# Nanobody design against molybdopterin converting factor 2 (subunit 1) from Legionellaceae

Target sequence: MYEYQLIEFSSERKEIQLVSNKSNLQQILAEFYKEKYEQLFDEEGCSKGYISVFINSKQMTSTKDITLRSNDEICIVASISGG

Starting nanobody (VHH), numbered sequentially along the chain: QVQLAETGGGLVQPGGARTLSCAASESISSFLLMGWYRQAPGKPRELVAEIIIDGAKRYGDSLKGRFTISRDNAANTVNLQMNNLAPEDTALYYCNAFRAARGGNNDYWGQGTQVTVSS

Backbone model:
């Protein structure tokens, strides 16, 4: 089992510890977001709605084919907040 | 250790304008987010504005349109332009910087600079 920190930056900062047997970023996010995953990302793993994904502060243009290590930090940032 | 220094606070008349500046001891391009929070007495700390490493900006719900955040890479500062200030904007304004790292300290705060709006 791997452990990850998910930090969501939207109207609030939410810090969530994830425990998963997956190391592929797309699978990790799909497991956490479930039916909401397709609202956030397309089939190519690109974000929708001005959402940015960062792994250890390095921006990812797609969640596809990204492999994480245990204790990596996943930051989901709403690039434009309407409040 | 990252250090953040706020400047530009002080007393301002209602309807006035003021620019706050935050200087960092490291390159501001090394942070995922930098921005401003504020806290008035007896209230929780609230987001004022943030700028993300890719240049996108976020604003607090009630502050959109009056405040503008910008980044000056040459001066290594993050600046907050505040317009049409009102007494309810009176608060201690904190600079914040965030950097994600495996197992490290990710959050940095300045000491704060006071902005007081009074007639």
């Amino acid at each position: 089992m791997y452990e990850y920190q998910l930090i969501e930056f939207s109207s609030e900062r939410k810090e969530i510890q994830l425990v998963s047997n997956k190391s592929n970023l797309q699978q990790i996010l799909a497991e956490f977001y479930k039916e909401k995953y397709e609202q956030l990302f397309d089939e190519e793993g690109c974000s929708k709605g001005y959402i940015s994904v960062f792994i250890n502060s390095k921006q990812m243009t797609s969640t596809k084919d990204i492999t994480l290590r245990s204790n990596d930090e996943i930051c989901i940032v709403a690039s434009i907040s309407g409040g | 250790q990252v250090q953040l220094a706020e400047t530009g606070g002080g007393l301002v008349q209602p309807g006035g304008a003021r620019t706050l500046s935050c200087a960092a001891s490291e390159s501001i391009s090394s942070f995922l987010l930098m921005g401003w929070y504020r806290q008035a007495p007896g209230k929780p700390r609230e987001l004022v504005a943030e700028i993300i490493i890719d240049g996108a900006k976020r604003y607090g719900d009630s502050l959109k349109g009056r405040f503008t955040i910008s980044r000056d890479n040459a001066a290594n500062t993050v600046n907050l332009q505040m317009n049409n200030l009102a007494p309810e904007d009176t608060a201690l304004y904190y600079c914040n910087a965030f950097r994600a790292a495996r197992g490290g300290n990710n959050d940095y705060w300045g000491q704060g600079t006071q902005v007081t709006v009074s007639s």

All structures and all gains, losses and neutral outcomes described here were estimated by computation, not measured.

## CDR2 along the target's loops and strands

The first trial made the replacement Arg58→Asn in CDR2. The arginine lay against target Phe9 and Ser10 and hydrogen-bonded to the Ser10 backbone. The change was predicted to impair binding, so the starting design remained the parent sequence, the best so far. The variant could not be placed reliably on the target, perhaps because asparagine gave up the arginine's reach without offering a useful contact of its own.

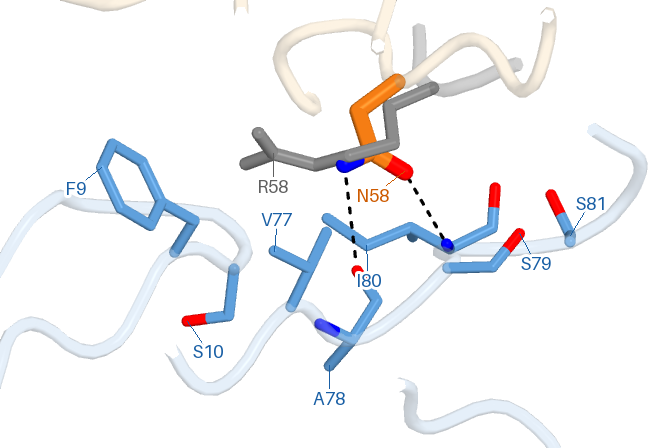
Arg58→Asn near target Phe9 and Ser10, with the old side chain in gray, the new one in orange and target residues in blue. Here and below, any dashes link polar atoms that lie close in one sampled model; the discussion ignores those that don't recur across predictions.

Ile53→Asn replaced a CDR2 side chain that rested on target Phe54. This was computed to be favorable, and the variant became the parent sequence. Asn53 only grazed target Phe54 and Ser57, but binder Leu32 gained contact with target Ser57, the binder's Gly104 backbone bonded to target Glu73, and binder Asn105 met target Ile7. The benefit may have come from the loops settling differently.

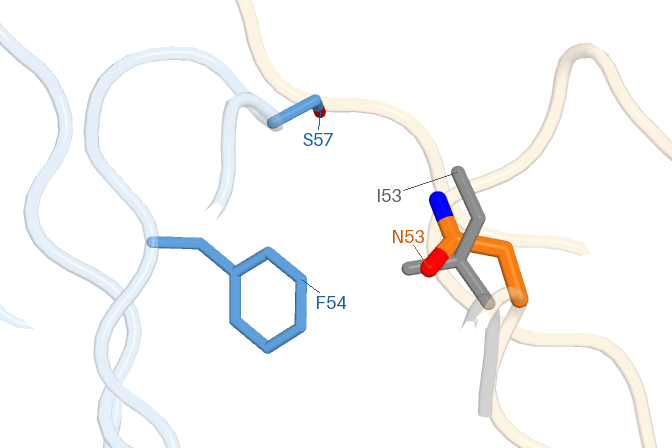
Ile53→Asn with target Phe54 and Ser57.

Arg58→Tyr was tried next. In this parent, the arginine touched target Phe9, Ser10 and Ile80 and hydrogen-bonded to the backbone of Phe9 and Ser10. The replacement was predicted to impair binding severely and was dropped. No dependable binding arrangement emerged; a rigid ring may have fitted poorly where a flexible chain had followed the target's backbone.

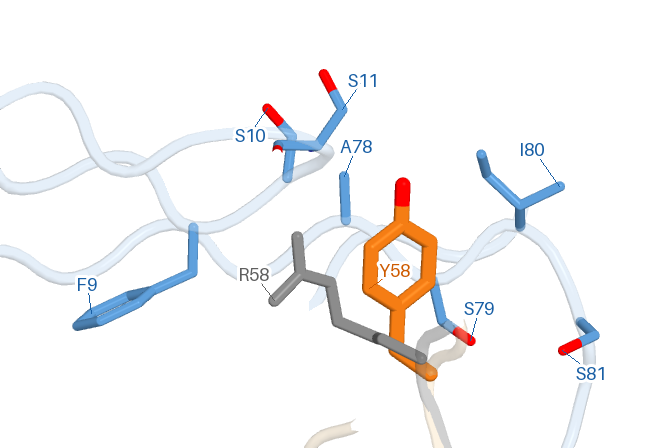
Arg58→Tyr with target Phe9, Ser10 and Ile80.

Asp54→Asn altered a CDR2 residue that made only faint contact with target Ser52 and Gln59. It was predicted to improve binding and joined Asn53 in the parent sequence. The asparagine lay against target Gln59 and hydrogen-bonded to it. A neutral amide can both donate and accept hydrogen bonds and costs less to bury than a carboxylate, which probably suited these uncharged polar neighbors.

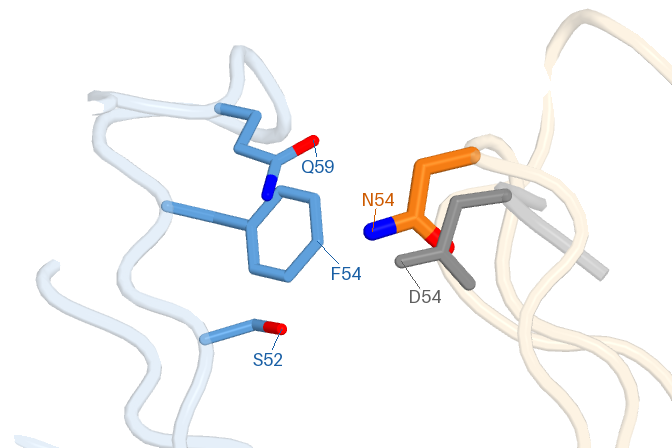
Asp54→Asn with target Ser52, Phe54 and Gln59.

## The hydrophobic patch around target Phe54

In CDR1, Leu32→Met changed a residue nestled against target Phe54, Ser57 and Cys75. The replacement was computed to be strongly unfavorable and was not kept. Methionine retained those neighbors and also reached target Phe9, so the contacts alone did not explain the loss. Leucine's particular shape may have mattered more than extra reach.

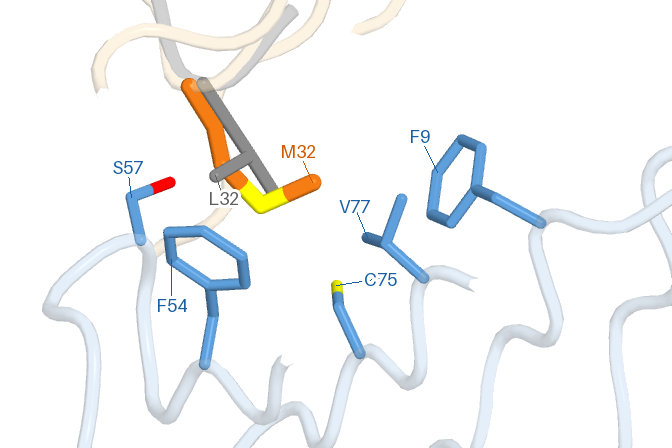
Leu32→Met with target Phe9, Phe54, Ser57 and Cys75.

Leu32→Val put a shorter side chain at the same contact with target Phe54, Ser57 and Cys75. It was predicted to impair binding greatly, and leucine stayed. The variant's position on the target was uncertain. Together with the methionine result, this suggested that the site needed a close fit as well as hydrophobicity.

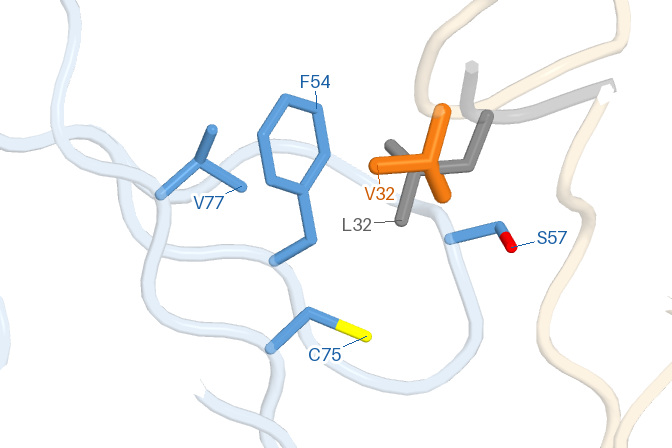
Leu32→Val with target Phe54, Ser57, Cys75 and Val77.

Ile52→Phe enlarged a CDR2 residue that sat against target Phe54 and Val77. The computed effect was favorable, and Phe52 entered the parent sequence. The ring kept both contacts and added target Phe9, probably filling the aromatic patch more completely. Binder Leu32 also reached target Phe9, binder Asn54 met target Phe54, and binder Ala100 formed a backbone-to-backbone hydrogen bond with target Ser57. The gain came despite binder Glu50 losing a salt bridge and Asn96 a hydrogen bond to target Arg13, and binder Arg58 losing a bond to the target's Ala78 backbone.

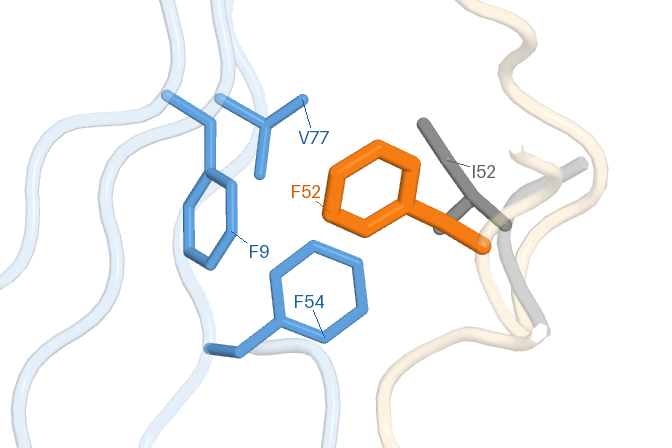
Ile52→Phe with target Phe9, Phe54 and Val77.

## CDR3 and the target Phe9 patch

Phe98→Tyr added a hydroxyl to a CDR3 ring that lay against target Ile7, Phe9 and Arg13. This was predicted to impair binding sharply and was discarded. Tyrosine kept Ile7 and Arg13 but lost Phe9, and the backbone pairing of binder Ala100 with target Ser57 disappeared. The hydroxyl may have forced the ring out of a snug, largely nonpolar seat.

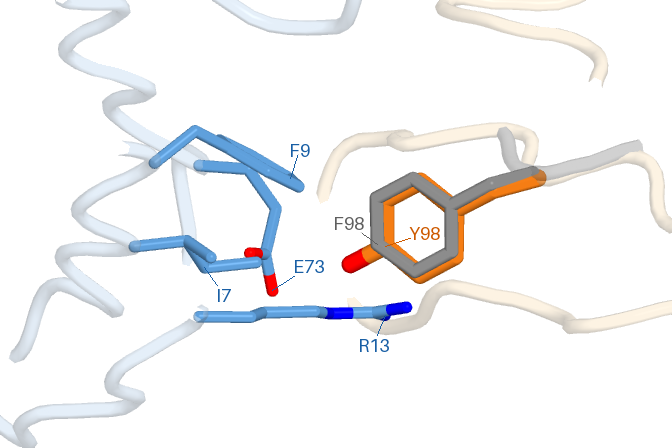
Phe98→Tyr with target Ile7, Phe9, Arg13 and Glu73.

Arg102→Tyr acted further along CDR3. The arginine formed a salt bridge with target Asp72, bonded to the target's Ser70 backbone and lay along Arg69 and Asn71, despite Arg69's like charge. Its own backbone bonded to target Asn56. The replacement was computed to be highly unfavorable, leaving the parent sequence unchanged. Tyrosine still touched Asn71 but bonded to target Glu3 and Gln17 instead. Hydrogen bonds from binder Ala100, Gly103 and Asn105 to target Ser57, Asn71 and Glu73, respectively, were lost, suggesting that the arginine had anchored the whole loop.

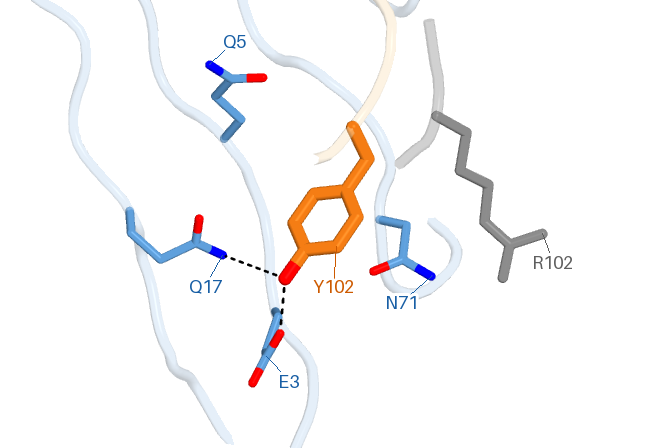
Arg102→Tyr with target Glu3, Gln5, Gln17 and Asn71, the old binder laid onto the new pose.

Back in CDR2, Phe52→Arg exchanged the ring touching target Phe9, Phe54 and Val77 for a charged chain. It was predicted to impair binding heavily, and phenylalanine was retained. No well-defined complex was obtained. Burying a positive charge among these nonpolar side chains was probably costly.

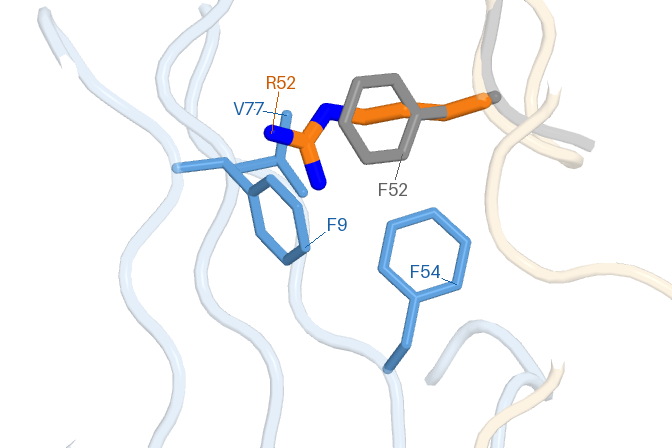
Phe52→Arg with target Phe9, Phe54 and Val77, the variant laid onto the earlier design's pose.

Phe98→Thr placed a small polar residue where the ring had met target Ile7, Phe9 and Arg13. The outcome was computed to be very unfavorable, and the variant was set aside. Threonine made no lasting target contact, and the binder shifted. Binder Ala101 moved against target Ile7 and Phe9, and the binder's Arg99 backbone bonded to target Ser57. Meanwhile binder Leu32 lost target Phe9 and Cys75, and binder Asn53 lost a bond to the Ser57 backbone. As with tyrosine, the result suggested that phenylalanine's fit held the neighboring contacts in place.

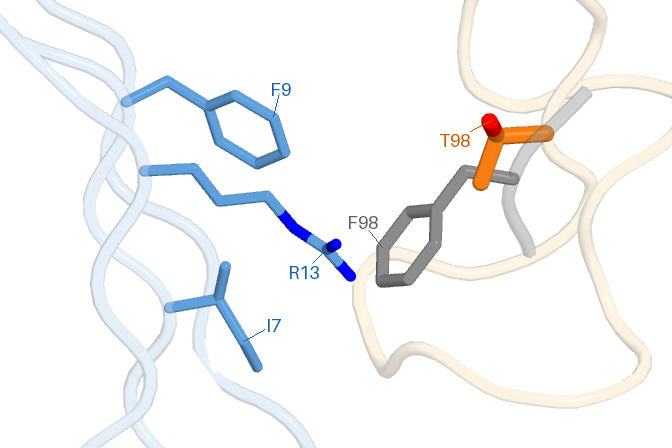
Phe98→Thr with target Ile7, Phe9 and Arg13.

Gly103→Tyr added a side chain to a CDR3 residue whose backbone hydrogen-bonded to that of target Asn71. A large impairment of binding was predicted, so glycine remained. Tyrosine preserved the bond and also leaned on Asn71, leaving no lost contact to explain the result. The loop may have needed backbone angles that glycine adopts most easily.

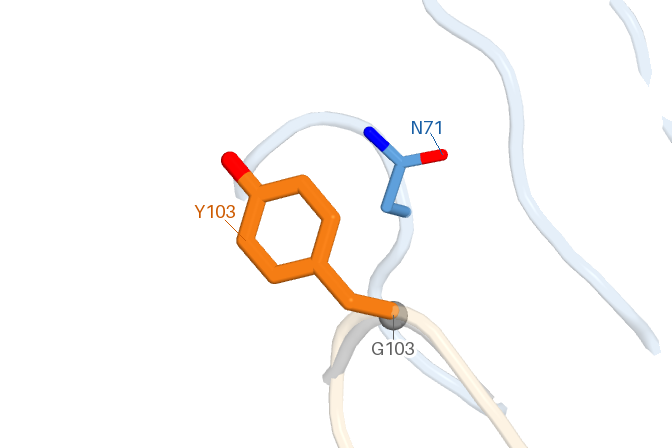
Gly103→Tyr with target Asn71.

## CDR2 beside target Phe9 and Ser10

Arg58→Val shortened the residue that now touched target Phe9 and bonded to the Ser10 backbone. It was computed to be roughly neutral, and the parent sequence kept arginine. Valine rested against target Ser10, while binder Leu47 gained contact with target Ser11. Neither the positive charge nor the hydrogen bond therefore seemed essential in this parent, possibly because compact packing compensated.

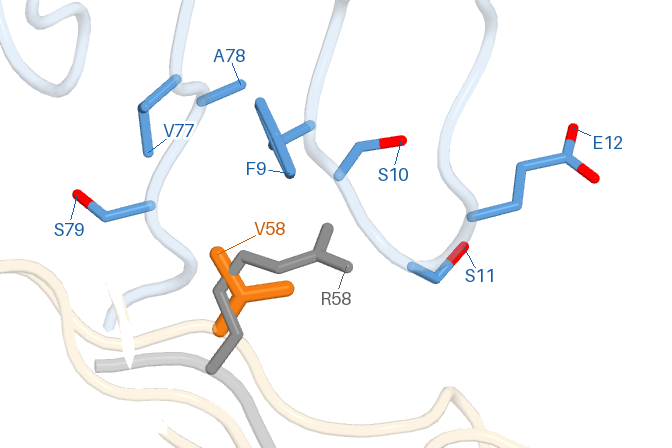
Arg58→Val with target Phe9, Ser10 and Ser11.

Phe52→Gln put a neutral amide in place of the ring contacting target Phe9, Phe54 and Val77. This was predicted to impair binding substantially and was not carried forward. The variant's placement was unreliable. Since glutamine and arginine both fared badly, the loss of nonpolar surface seemed a better common explanation than charge alone.

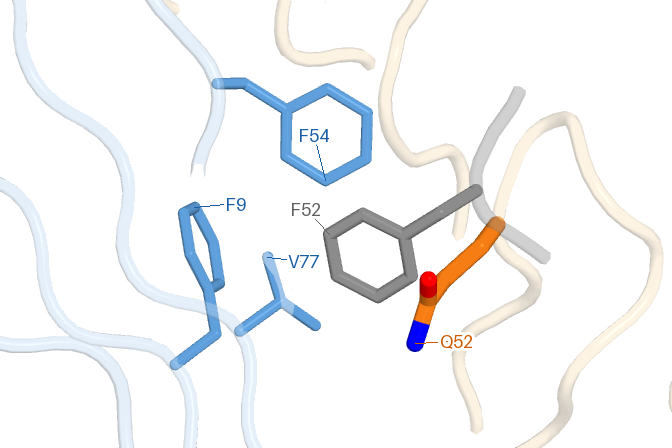
Phe52→Gln with target Phe9, Phe54 and Val77.

Arg58→Asp reversed the charge of the side chain that met target Phe9 and the Ser10 backbone. The computed effect was strongly unfavorable, and arginine stayed. No trustworthy docking arrangement was found. Across the different parents, this position appeared to accept a long flexible chain or a compact nonpolar one, but not short polar groups or a bulky ring. The nearby target Glu12 may have further disfavored an acid.

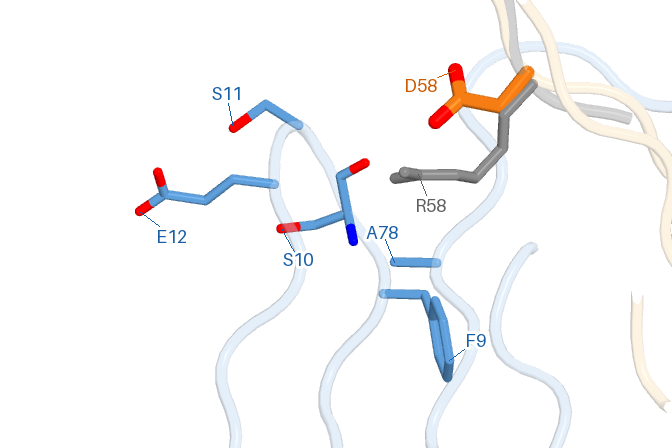
Arg58→Asp with target Phe9, Ser10 and Glu12.

## CDR3 near target Glu73 and Arg13

Gly104→His changed a CDR3 residue that only brushed target Glu73. The replacement was predicted to impair binding markedly and was rejected. Histidine made similarly faint contact, so the interface offered no direct explanation. A side chain here may have disturbed the loop's conformation.

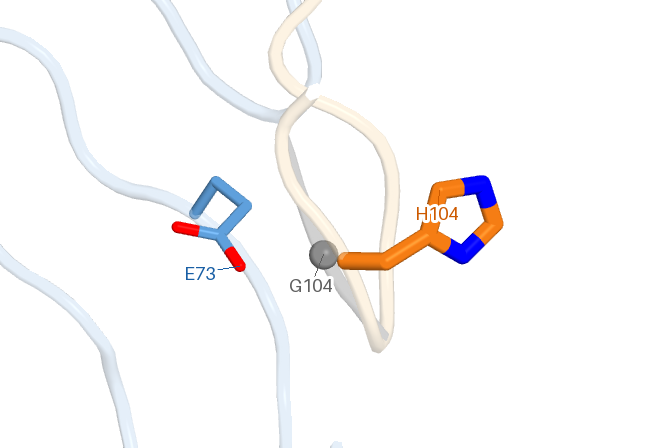
Gly104→His with target Glu73.

Asp107→Trp replaced the CDR3 acid that formed a salt bridge with target Arg13. It was computed to be deeply unfavorable, and the parent sequence stood. Tryptophan lay against Arg13, but the salt bridge was gone and binder Phe98 no longer touched that arginine. The aspartate had probably both balanced Arg13's charge and held it beside Phe98.

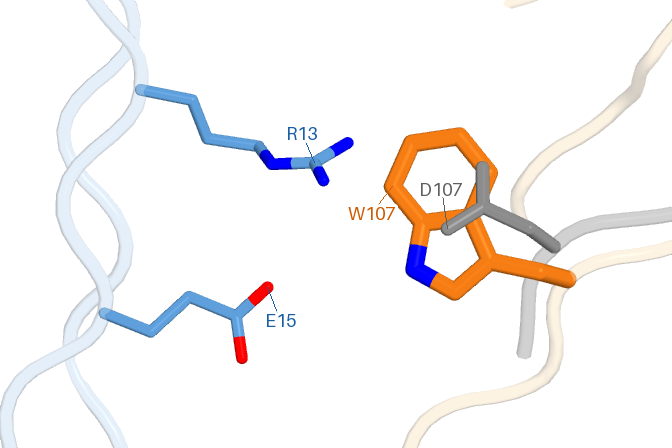
Asp107→Trp with target Arg13 and Glu15.

Gly104→Ala added just a methyl group to the residue skimming target Glu73. The change was predicted to impair binding severely, and glycine was kept. The contact with Glu73 remained marginal. That alanine and histidine were both so costly suggested a need for glycine's backbone freedom, or a lack of room for any side chain.

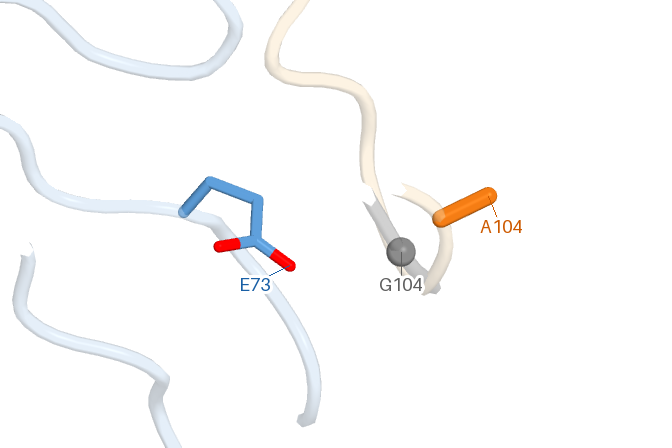
Gly104→Ala with target Glu73.

Ala101→Gln lengthened a CDR3 residue in light contact with target Asn56, Asn71 and Glu73. It was predicted to leave binding essentially unchanged, and the parent sequence retained alanine. Glutamine touched the same residues just as lightly, suggesting that its side chain pointed mostly toward solvent.

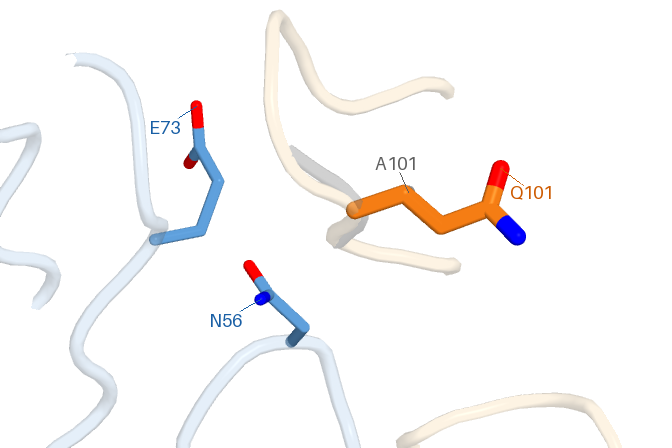
Ala101→Gln with target Asn56 and Glu73.

## The whole interface

The best design carried Ile52→Phe, Ile53→Asn and Asp54→Asn, all in CDR2. It was predicted to bind far better than the starting nanobody, with a confidently modelled interface.

Final sequence: QVQLAETGGGLVQPGGARTLSCAASESISSFLLMGWYRQAPGKPRELVAEIFNNGAKRYGDSLKGRFTISRDNAANTVNLQMNNLAPEDTALYYCNAFRAARGGNNDYWGQGTQVTVSS

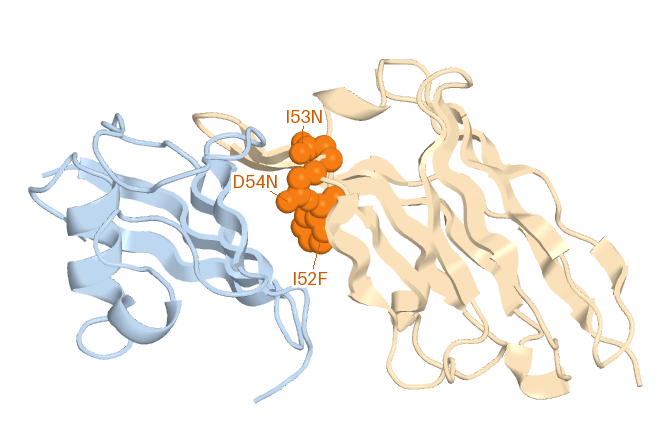
The final complex, with the target in pale blue, the binder in pale orange and the side chains that differ from the start as orange spheres.

The predictions favored close nonpolar packing over the target surface formed by Ile7, Phe9, Phe54, Cys75 and Val77. Binder Leu32, Phe52 and Phe98 carried this core, with Leu33 also touching target Phe9. Shape appeared to matter as much as chemistry: position 52 did best with an aromatic ring and poorly with polar chains, while even the close substitutes tried at 32 and 98 were costly.

Beside that core, the predictions favored neutral amides at binder positions 53 and 54. In the final model, Asn53 bonded to the target's Ser57 backbone, and Asn54 bonded to target Ser52 while resting against Phe54 and Gln59. In CDR3, they favored a positive side chain at 102 for target Asp72, an acid at 107 for target Arg13, and glycines at 103 and 104 in the loop that bonded to target Ser57, Asn71 and Glu73.

Binder position 101 tolerated glutamine and position 58 tolerated valine, neither with a predicted gain. The changes to avoid, by these predictions, were polar groups in the core, aromatic rings in place of the salt-bridging residues, side chains on those two glycines, and asparagine, aspartate or tyrosine at 58.